# Mutating a minibinder against a Nitrosomonas protein

The target was the large polyvalent protein associated domain-containing protein from Nitrosomonas, possibly a single domain of it.

Target sequence: MEKKLSPHAAAAQAIRSELKKLGVKAKVTSERFSMGNAVTVYLEDINPAMMEAIKEITSKYQFGTFRAMEDYYDMNNVIHDIPQVKYVHVSNRPSAAMKDKISQALMATKYPGFDTAQPWEVSELVHNYFRNEQFWKEHLAA

Starting binder: QSLKERLFDLLMYIIKYLYNKYDPYQDYLLKLWRFVAYVFSPGDYERYTYSDWDGDDAAYYADDDQ

Computed backbone of the complex, before any changes:
Amino acid sequence: MEKKLSPHAAAAQAIRSELKKLGVKAKVTSERFSMGNAVTVYLEDINPAMMEAIKEITSKYQFGTFRAMEDYYDMNNVIHDIPQVKYVHVSNRPSAAMKDKISQALMATKYPGFDTAQPWEVSELVHNYFRNEQFWKEHLAA
Amino acid sequence: QSLKERLFDLLMYIIKYLYNKYDPYQDYLLKLWRFVAYVFSPGDYERYTYSDWDGDDAAYYADDDQ
């Protein structure tokens, strides 16, 4: 019997396989809908350098981009020998432990504005530094 | 490409733009993205999770020659 995979299921499987080879834990979802299909990759506590490597891998599986100025979806990345989808999303979120670690580092360095920040401003700062490669090298490596 | 398809693609582009710009709200913006896809797809929406549930993609892999 022959196994049949939809494009979105096949792309999700291929992405899962490539991320496993990198030792990256991920939750992957795929979707089909009337106007297209999608794969979403959910990651936690991935450093910015690894995120760039992951994005380079996952971008192969999206066959186009929307051209906002021209108001159309341009199929500008078609690769016929791999499964592809219309939309690929990659999400990388800090865990509670990572948020605490970043907050402690910001407090310890007396980063300007941190000690007077409102709760919602602290959350924004934590997320901004979670994506900062230099901050990772200085405070989050280990 | 129909007007409905162009509107859909534009809406999805706007949500993706906001997703990339407003990091603390990414989870909500992804949920909004999926809601838009669902609304534009009456009776024609499927979603599968692979990393947590081997069984979720079993229907596509239920083949004894694997």
């Amino acid at each position: 019997m022959e196994k049949k995979l939809s494009p979105h299921a096949a792309a999700a499987q291929a992405i899962r396989s490539e991320l496993k080879k990198l030792g990256v834990k991920a939750k992957v979802t795929s979707e089909r809908f009337s106007m297209g299909n999608a794969v979403t990759v959910y990651l936690e506590d991935i450093n910015p350098a690894m995120m760039e490597a992951i994005k380079e891998i996952t971008s192969k599986y999206q066959f186009g981009t929307f051209r906002a100025m021209e108001d159309y979806y341009d199929m500008n990345n078609v690769i016929h020998d791999i499964p592809q989808v219309k939309y690929v999303h990659v999400s990388n979120r800090p865990s509670a432990a990572m948020k605490d670690k970043i907050s402690q580092a910001l407090m310890a360095t007396k980063y300007p504005g941190f000690d007077t920040a409102q709760p919602w401003e602290v959350s924004e700062l934590v997320h901004n530094y979670f994506r900062n490669e230099q901050f990772w090298k200085e405070h989050l490596a280990a | 490409q129909s007007l409905k398809e162009r509107l859909f693609d534009l809406l999805m582009y706007i949500i993706k733009y906001l997703y990339n710009k407003y990091d603390p709200y990414q989870d909500y913006l992804l949920k909004l993205w999926r809601f838009v896809a669902y609304v534009f797809s009456p009776g024609d929406y499927e979603r599968y999770t692979y990393s947590d549930w081997d069984g979720d993609d079993a229907a596509y892999y239920a083949d004894d020659d694997q």

All structures and binding effects described here were predicted by computation, not measured.

## 1. Y13L, D44Q and E46D

The mutant carrying Y13L, D44Q and E46D had reduced predicted binding and did not replace the baseline, the best design so far. In the binder's first helix, Y13 had covered target F66 and A68, whereas leucine reached only F66. Binder D44, in a loop, and E46, on the strand, both lost salt bridges to target R32, and position 44 also lost its hydrogen bond to target S34. Glutamine has no charge and aspartate is shorter than glutamate, which probably explains the broken ion pairs.

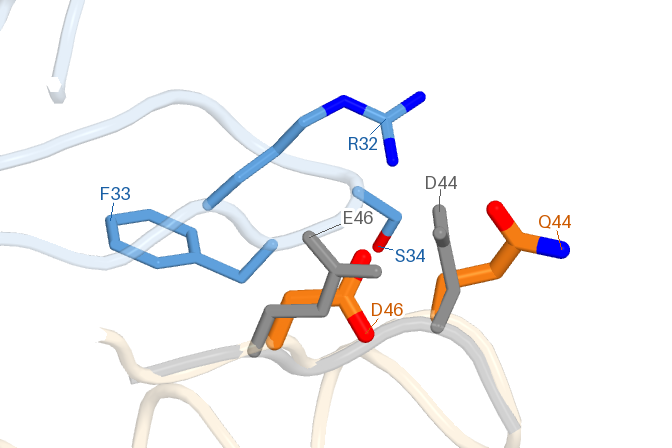
E46D and D44Q beside target R32, F33 and S34, with old side chains in gray, new ones in orange and target residues in blue. Dashes in these pictures mark polar contacts in a single prediction; the text goes by what most predictions agree on, which may be fewer bonds.

## 2. K4V and Y45W

K4V with Y45W was inferior by the score and was dropped. Valine in the first helix still touched target M35, as lysine had. In the loop, tryptophan kept the contacts of Y45 with target E31 and F33 but lost its hydrogen bond to E31. The missing hydroxyl is a plausible cost, though the mutations were not separated.

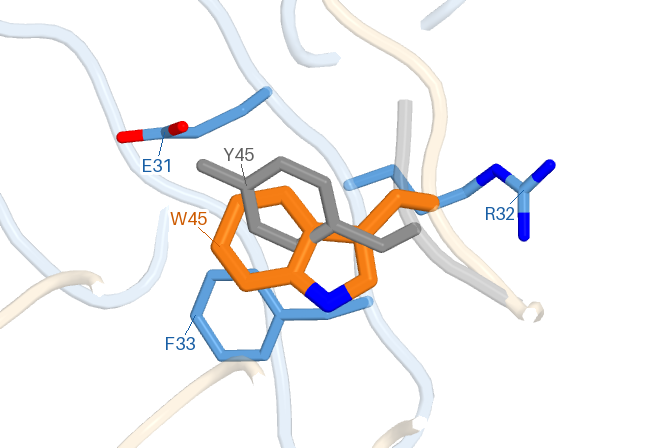
Y45W with target E31, R32 and F33.

## 3. M12L and D23Q

Predicted binding was reduced by M12L and D23Q, so the baseline stayed. Leucine in the first helix rested on target Y87 just as methionine had. The binder's loop residue D23 had formed salt bridges with target R93 and R131, hydrogen-bonded to R93 through its backbone and touched H127. Glutamine kept only a contact with R131, suggesting that this basic patch prefers an acid.

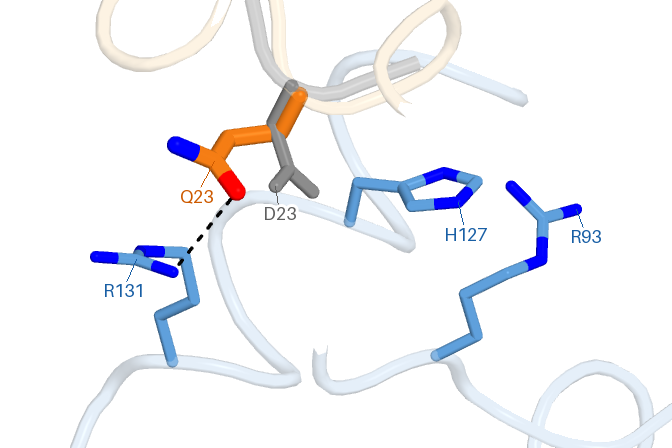
D23Q with target R93, H127 and R131.

## 4. K16L and L30H

The combination of K16L and L30H reduced predicted binding and was not kept. Binder K16, in the first helix, had hydrogen-bonded to target H89 and the V88 backbone. Leucine lay against target Y87 and H89 but could make neither bond. In the second helix, H30 gave up the contact L30 had with target H89, touching T40 and hydrogen-bonding to Y42 instead. Poorer engagement of H89 may have outweighed these gains.

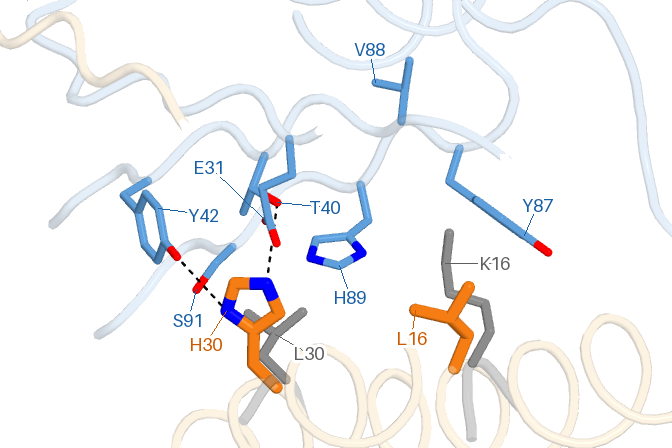
L30H and K16L near target T40, Y42, Y87, V88 and H89.

## 5. Y13I and Y48N

Y13I and Y48N gave a mutant inferior to the baseline by the score. Isoleucine touched target F66 but, like leucine earlier, fell short of A68. On the binder's strand, N48 preserved the backbone hydrogen bond to target S30. Asparagine is less suited to strands than tyrosine, so either weaker packing or a less stable strand could have contributed.

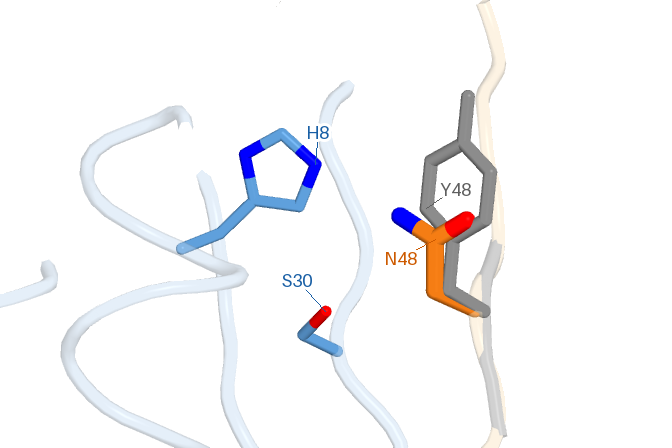
Y48N with target H8 and S30.

## 6. Y13F and S41D

With Y13F and S41D, predicted binding was reduced and the baseline stood. Phenylalanine retained both target F66 and A68, so an aromatic ring appeared sufficient to span them. In the loop, D41 lost the contact of S41 with target F33 and its hydrogen bond to the S34 backbone, while binder D44 lost its own bond to S34. This makes S41D the likelier cause, although a role for the tyrosine hydroxyl was not excluded.

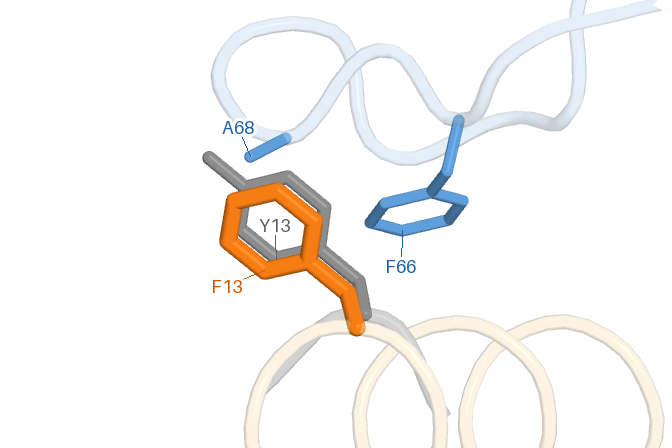
Y13F with target F66 and A68.

## 7. Y13V, Q26Y and S51D

The mutant combining Y13V, Q26Y and S51D was inferior by the score and was set aside. Valine also missed target A68. In the second helix, Y26 left target R93, which glutamine had touched, to contact S91 and hydrogen-bond to H89. Binder D23 and P24 lost their bonds to R93 as well. Loop residue D51 only grazed target K27, where serine had rested, so the added charge found no salt bridge.

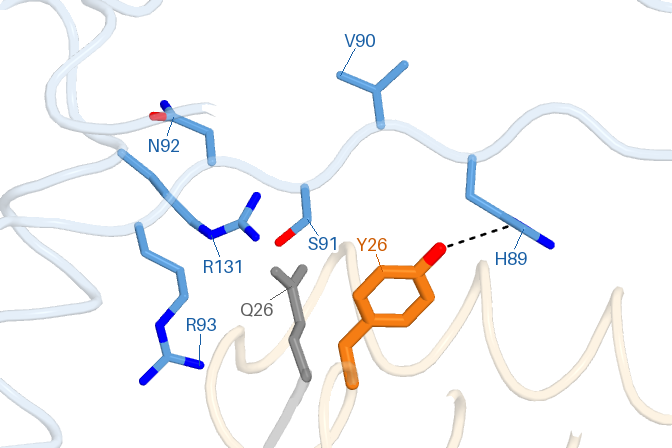
Q26Y near target H89, S91, R93 and R131.

## 8. D23H, D44T and T49Y

D23H, D44T and T49Y together reduced predicted binding and were discarded. The binder shifted on the target. H23 hydrogen-bonded to target R131 but made neither of the aspartate's salt bridges. T44 traded its bonds to target R32 and S34 for contact with F33. On the strand, T49 had sat against target K27 and T29, while tyrosine found no lasting partner. Removing two acids that faced arginines was a likely cost.

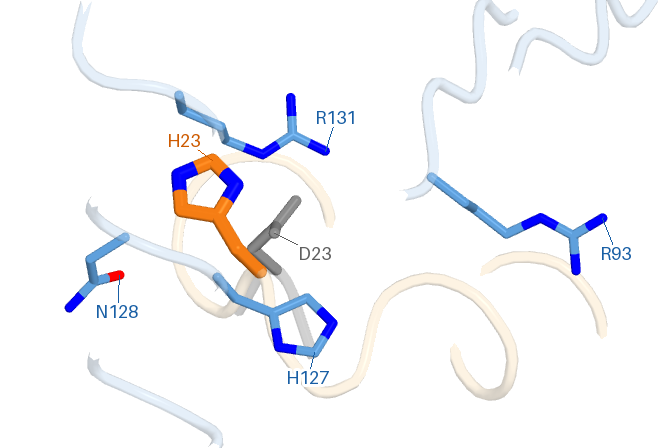
D23H with target R93, H127, N128 and R131.

## 9. R34Y and A37M

Predicted binding was reduced when R34Y and A37M were placed in the second helix, and neither was kept. Y34 retained the arginine's contact with target E31 and hydrogen bond to Y42, adding one to T40. M37 touched target F33, as alanine had. Elsewhere, binder Y19 lost its bond to the target V90 backbone and binder L30 left target H89. The bulkier residues may have displaced the helices, since their own contacts did not explain the result.

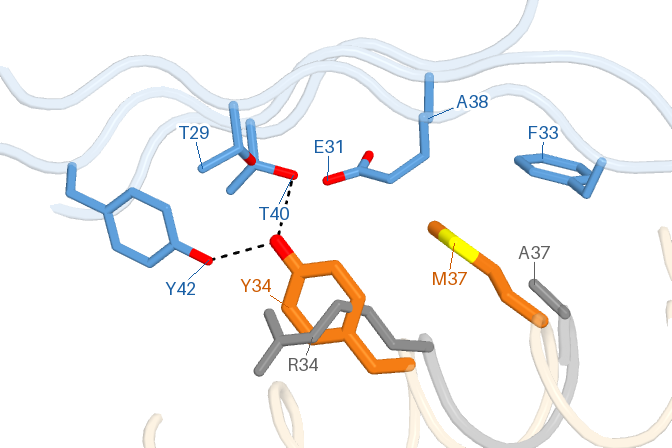
R34Y and A37M near target E31, F33, T40 and Y42.

## 10. E5R and S51L

E5R with S51L greatly reduced predicted binding, leaving the baseline in place. E5, in the first helix, had touched target M35, and loop residue S51 had touched target K27. The mutant could not be placed reliably on the target, so no new contacts could be read. Either the charge reversal or the larger hydrophobic side chain might have been responsible.

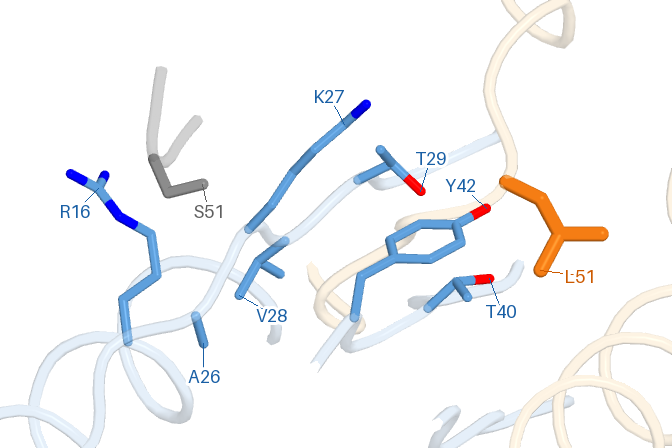
S51L, with the mutant laid onto the earlier design's pose, near target R16, A26, K27 and V28.

## 11. K16E and W33H

K16E and W33H improved predicted binding, and this mutant became the baseline. E16 lost the lysine's bond to the target V88 backbone, but kept a hydrogen bond to H89 and added contact with Y87. In the second helix, H33 still met target Y87 and H89 while giving up the tryptophan's contacts with F33 and A38. The lost contacts do not explain a gain. An acid and a smaller polar ring may simply have suited the surface around target H89.

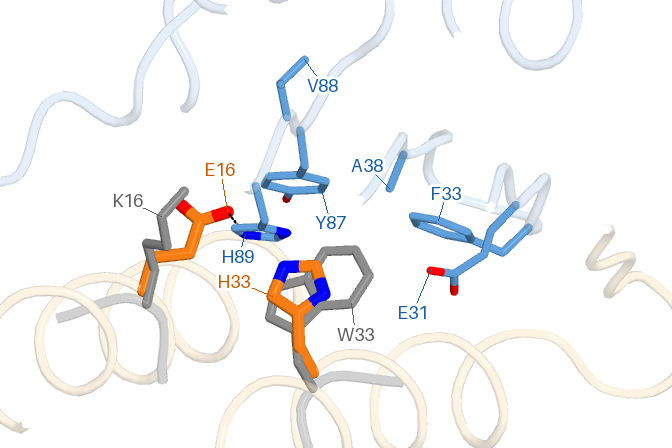
W33H and K16E near target F33, A38, Y87, V88 and H89.

## 12. P24K and D52P

The loop mutations P24K and D52P gave a design superior by the score, and both were carried forward. P24 had touched target H127 and bonded to R93 through its backbone, whereas lysine only brushed the target helix around E124 and H127. D52 had formed a salt bridge with target R16 and hydrogen bonds to the A26 backbone, while proline made no persistent contact. Binder Y50 gained packing on target V28 and T29. Proline may have stiffened the end of the strand, but the contacts left the improvement largely unexplained.

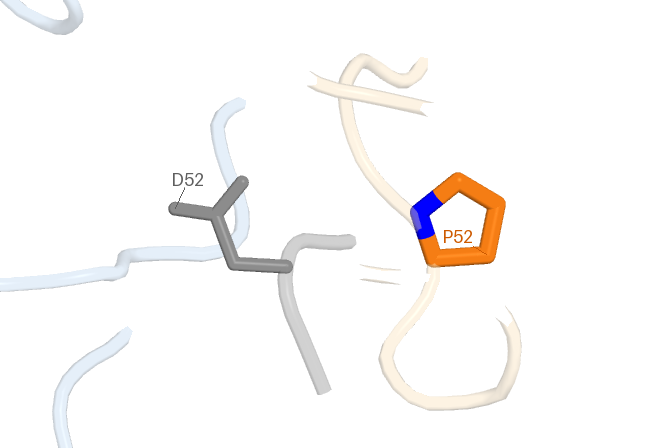
D52P, with the old binder laid onto the new pose and no target residue close enough to be drawn.

## 13. E16K, K24G and H33F

Predicted binding was sharply reduced by E16K, K24G and H33F, and all were rejected. K16 regained the bond to the target V88 backbone and added one to Q62, but no longer hydrogen-bonded to H89. Phenylalanine at binder position 33 reached target F33 and A38 in addition to Y87 and H89. G24, like lysine, hardly met the target, though it may have loosened the loop. Added contacts thus accompanied a much poorer prediction, consistent with a preference for E16 and H33 without isolating either.

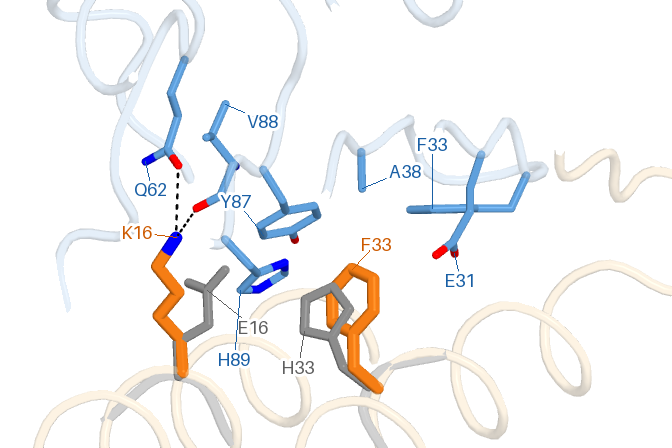
H33F and E16K near target F33, A38, Q62, Y87, V88 and H89.

## 14. W53D and Q66N

W53D and Q66N left predicted binding essentially unchanged, so the baseline was retained. Loop residue W53 had leaned on target K25, and aspartate made no lasting contact. The binder's terminal residue 66 had no stable partner before or after. Both positions appeared peripheral.

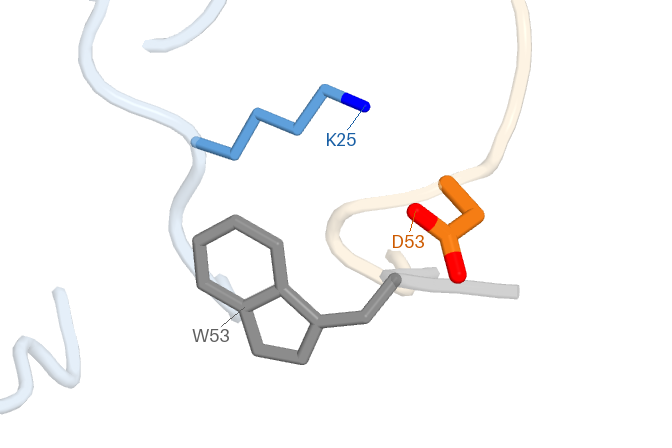
W53D, with the old binder laid onto the new pose, beside target K25.

## 15. D23E, L29I and D54T

The mutant with D23E, L29I and D54T showed improved predicted binding and became the baseline. E23 kept the salt bridge to target R131 and added a backbone hydrogen bond to it. Its binder neighbor K24 now hydrogen-bonded to target S123, paired with E124 and rested on H127. Position 29, in the second helix, and position 54, in a loop, had no stable target contact in either design. The longer acid may have seated the loop better, although indirect effects of the other mutations remained possible.

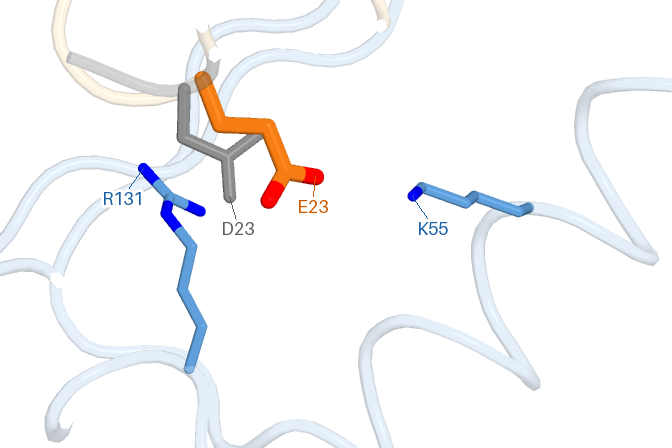
D23E with target K55 and R131.

## 16. P52Y and A62V

P52Y with A62V was inferior by the score and was not adopted. In the current baseline, P52 had settled against target K25, A26 and K27. Tyrosine instead touched target K20 and made a backbone hydrogen bond with A26, while binder Y50 lost target T29 and binder S51 lost its bond to target R16. Loop position 62 stayed without a stable contact. The result again suggested that proline helped position the strand's end.

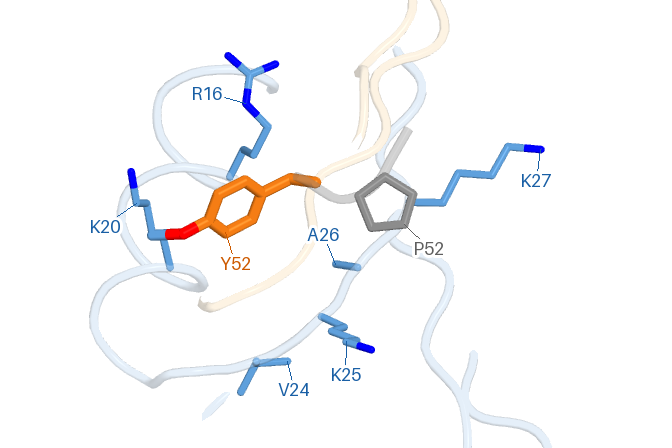
P52Y near target R16, K20, K25, A26 and K27.

## The final design and what the target favored

Mutant 15 was the best design, with a confidently modelled interface and predicted binding greatly improved over the start. It carried K16E, D23E, P24K, L29I, W33H, D52P and D54T.

Final binder: QSLKERLFDLLMYIIEYLYNKYEKYQDYILKLHRFVAYVFSPGDYERYTYSPWTGDDAAYYADDDQ

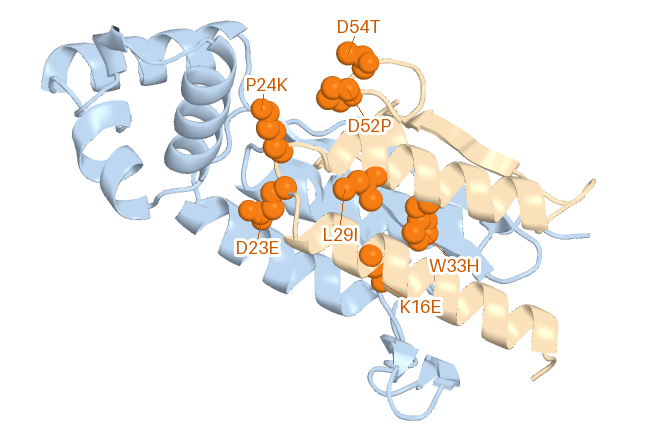
The final complex, with the target in pale blue, the binder in pale orange and side chains that differ from the start as orange spheres.

Every mutant changed several residues, so single-position preferences are inferences. The predictions favored a binder strand that paired, through the backbones of E46, Y48 and Y50, with target R32, S30 and V28. Before that strand, they favored a small hydrogen-bonding residue at binder position 41, acids at 44 and 46 facing target R32, and tyrosine at 45 for target E31. After it, they favored serine at 51 and proline at 52.

On the binder's helices, F8 and F40 covered target M35, and tyrosine at 13 spanned target F66 and A68. Around target Y87 and H89, the predictions favored glutamate at binder position 16 together with histidine at 33. In the loop between the helices, they favored glutamate at 23 for target R131 and lysine at 24 for target E124.

The poorer predictions argued against removing the acids facing target R32 and R131, placing aliphatic residues at binder position 13, or enlarging 34 and 37 together. Most strongly disfavored were E5R with S51L, and the combination of lysine at 16, glycine at 24 and phenylalanine at 33.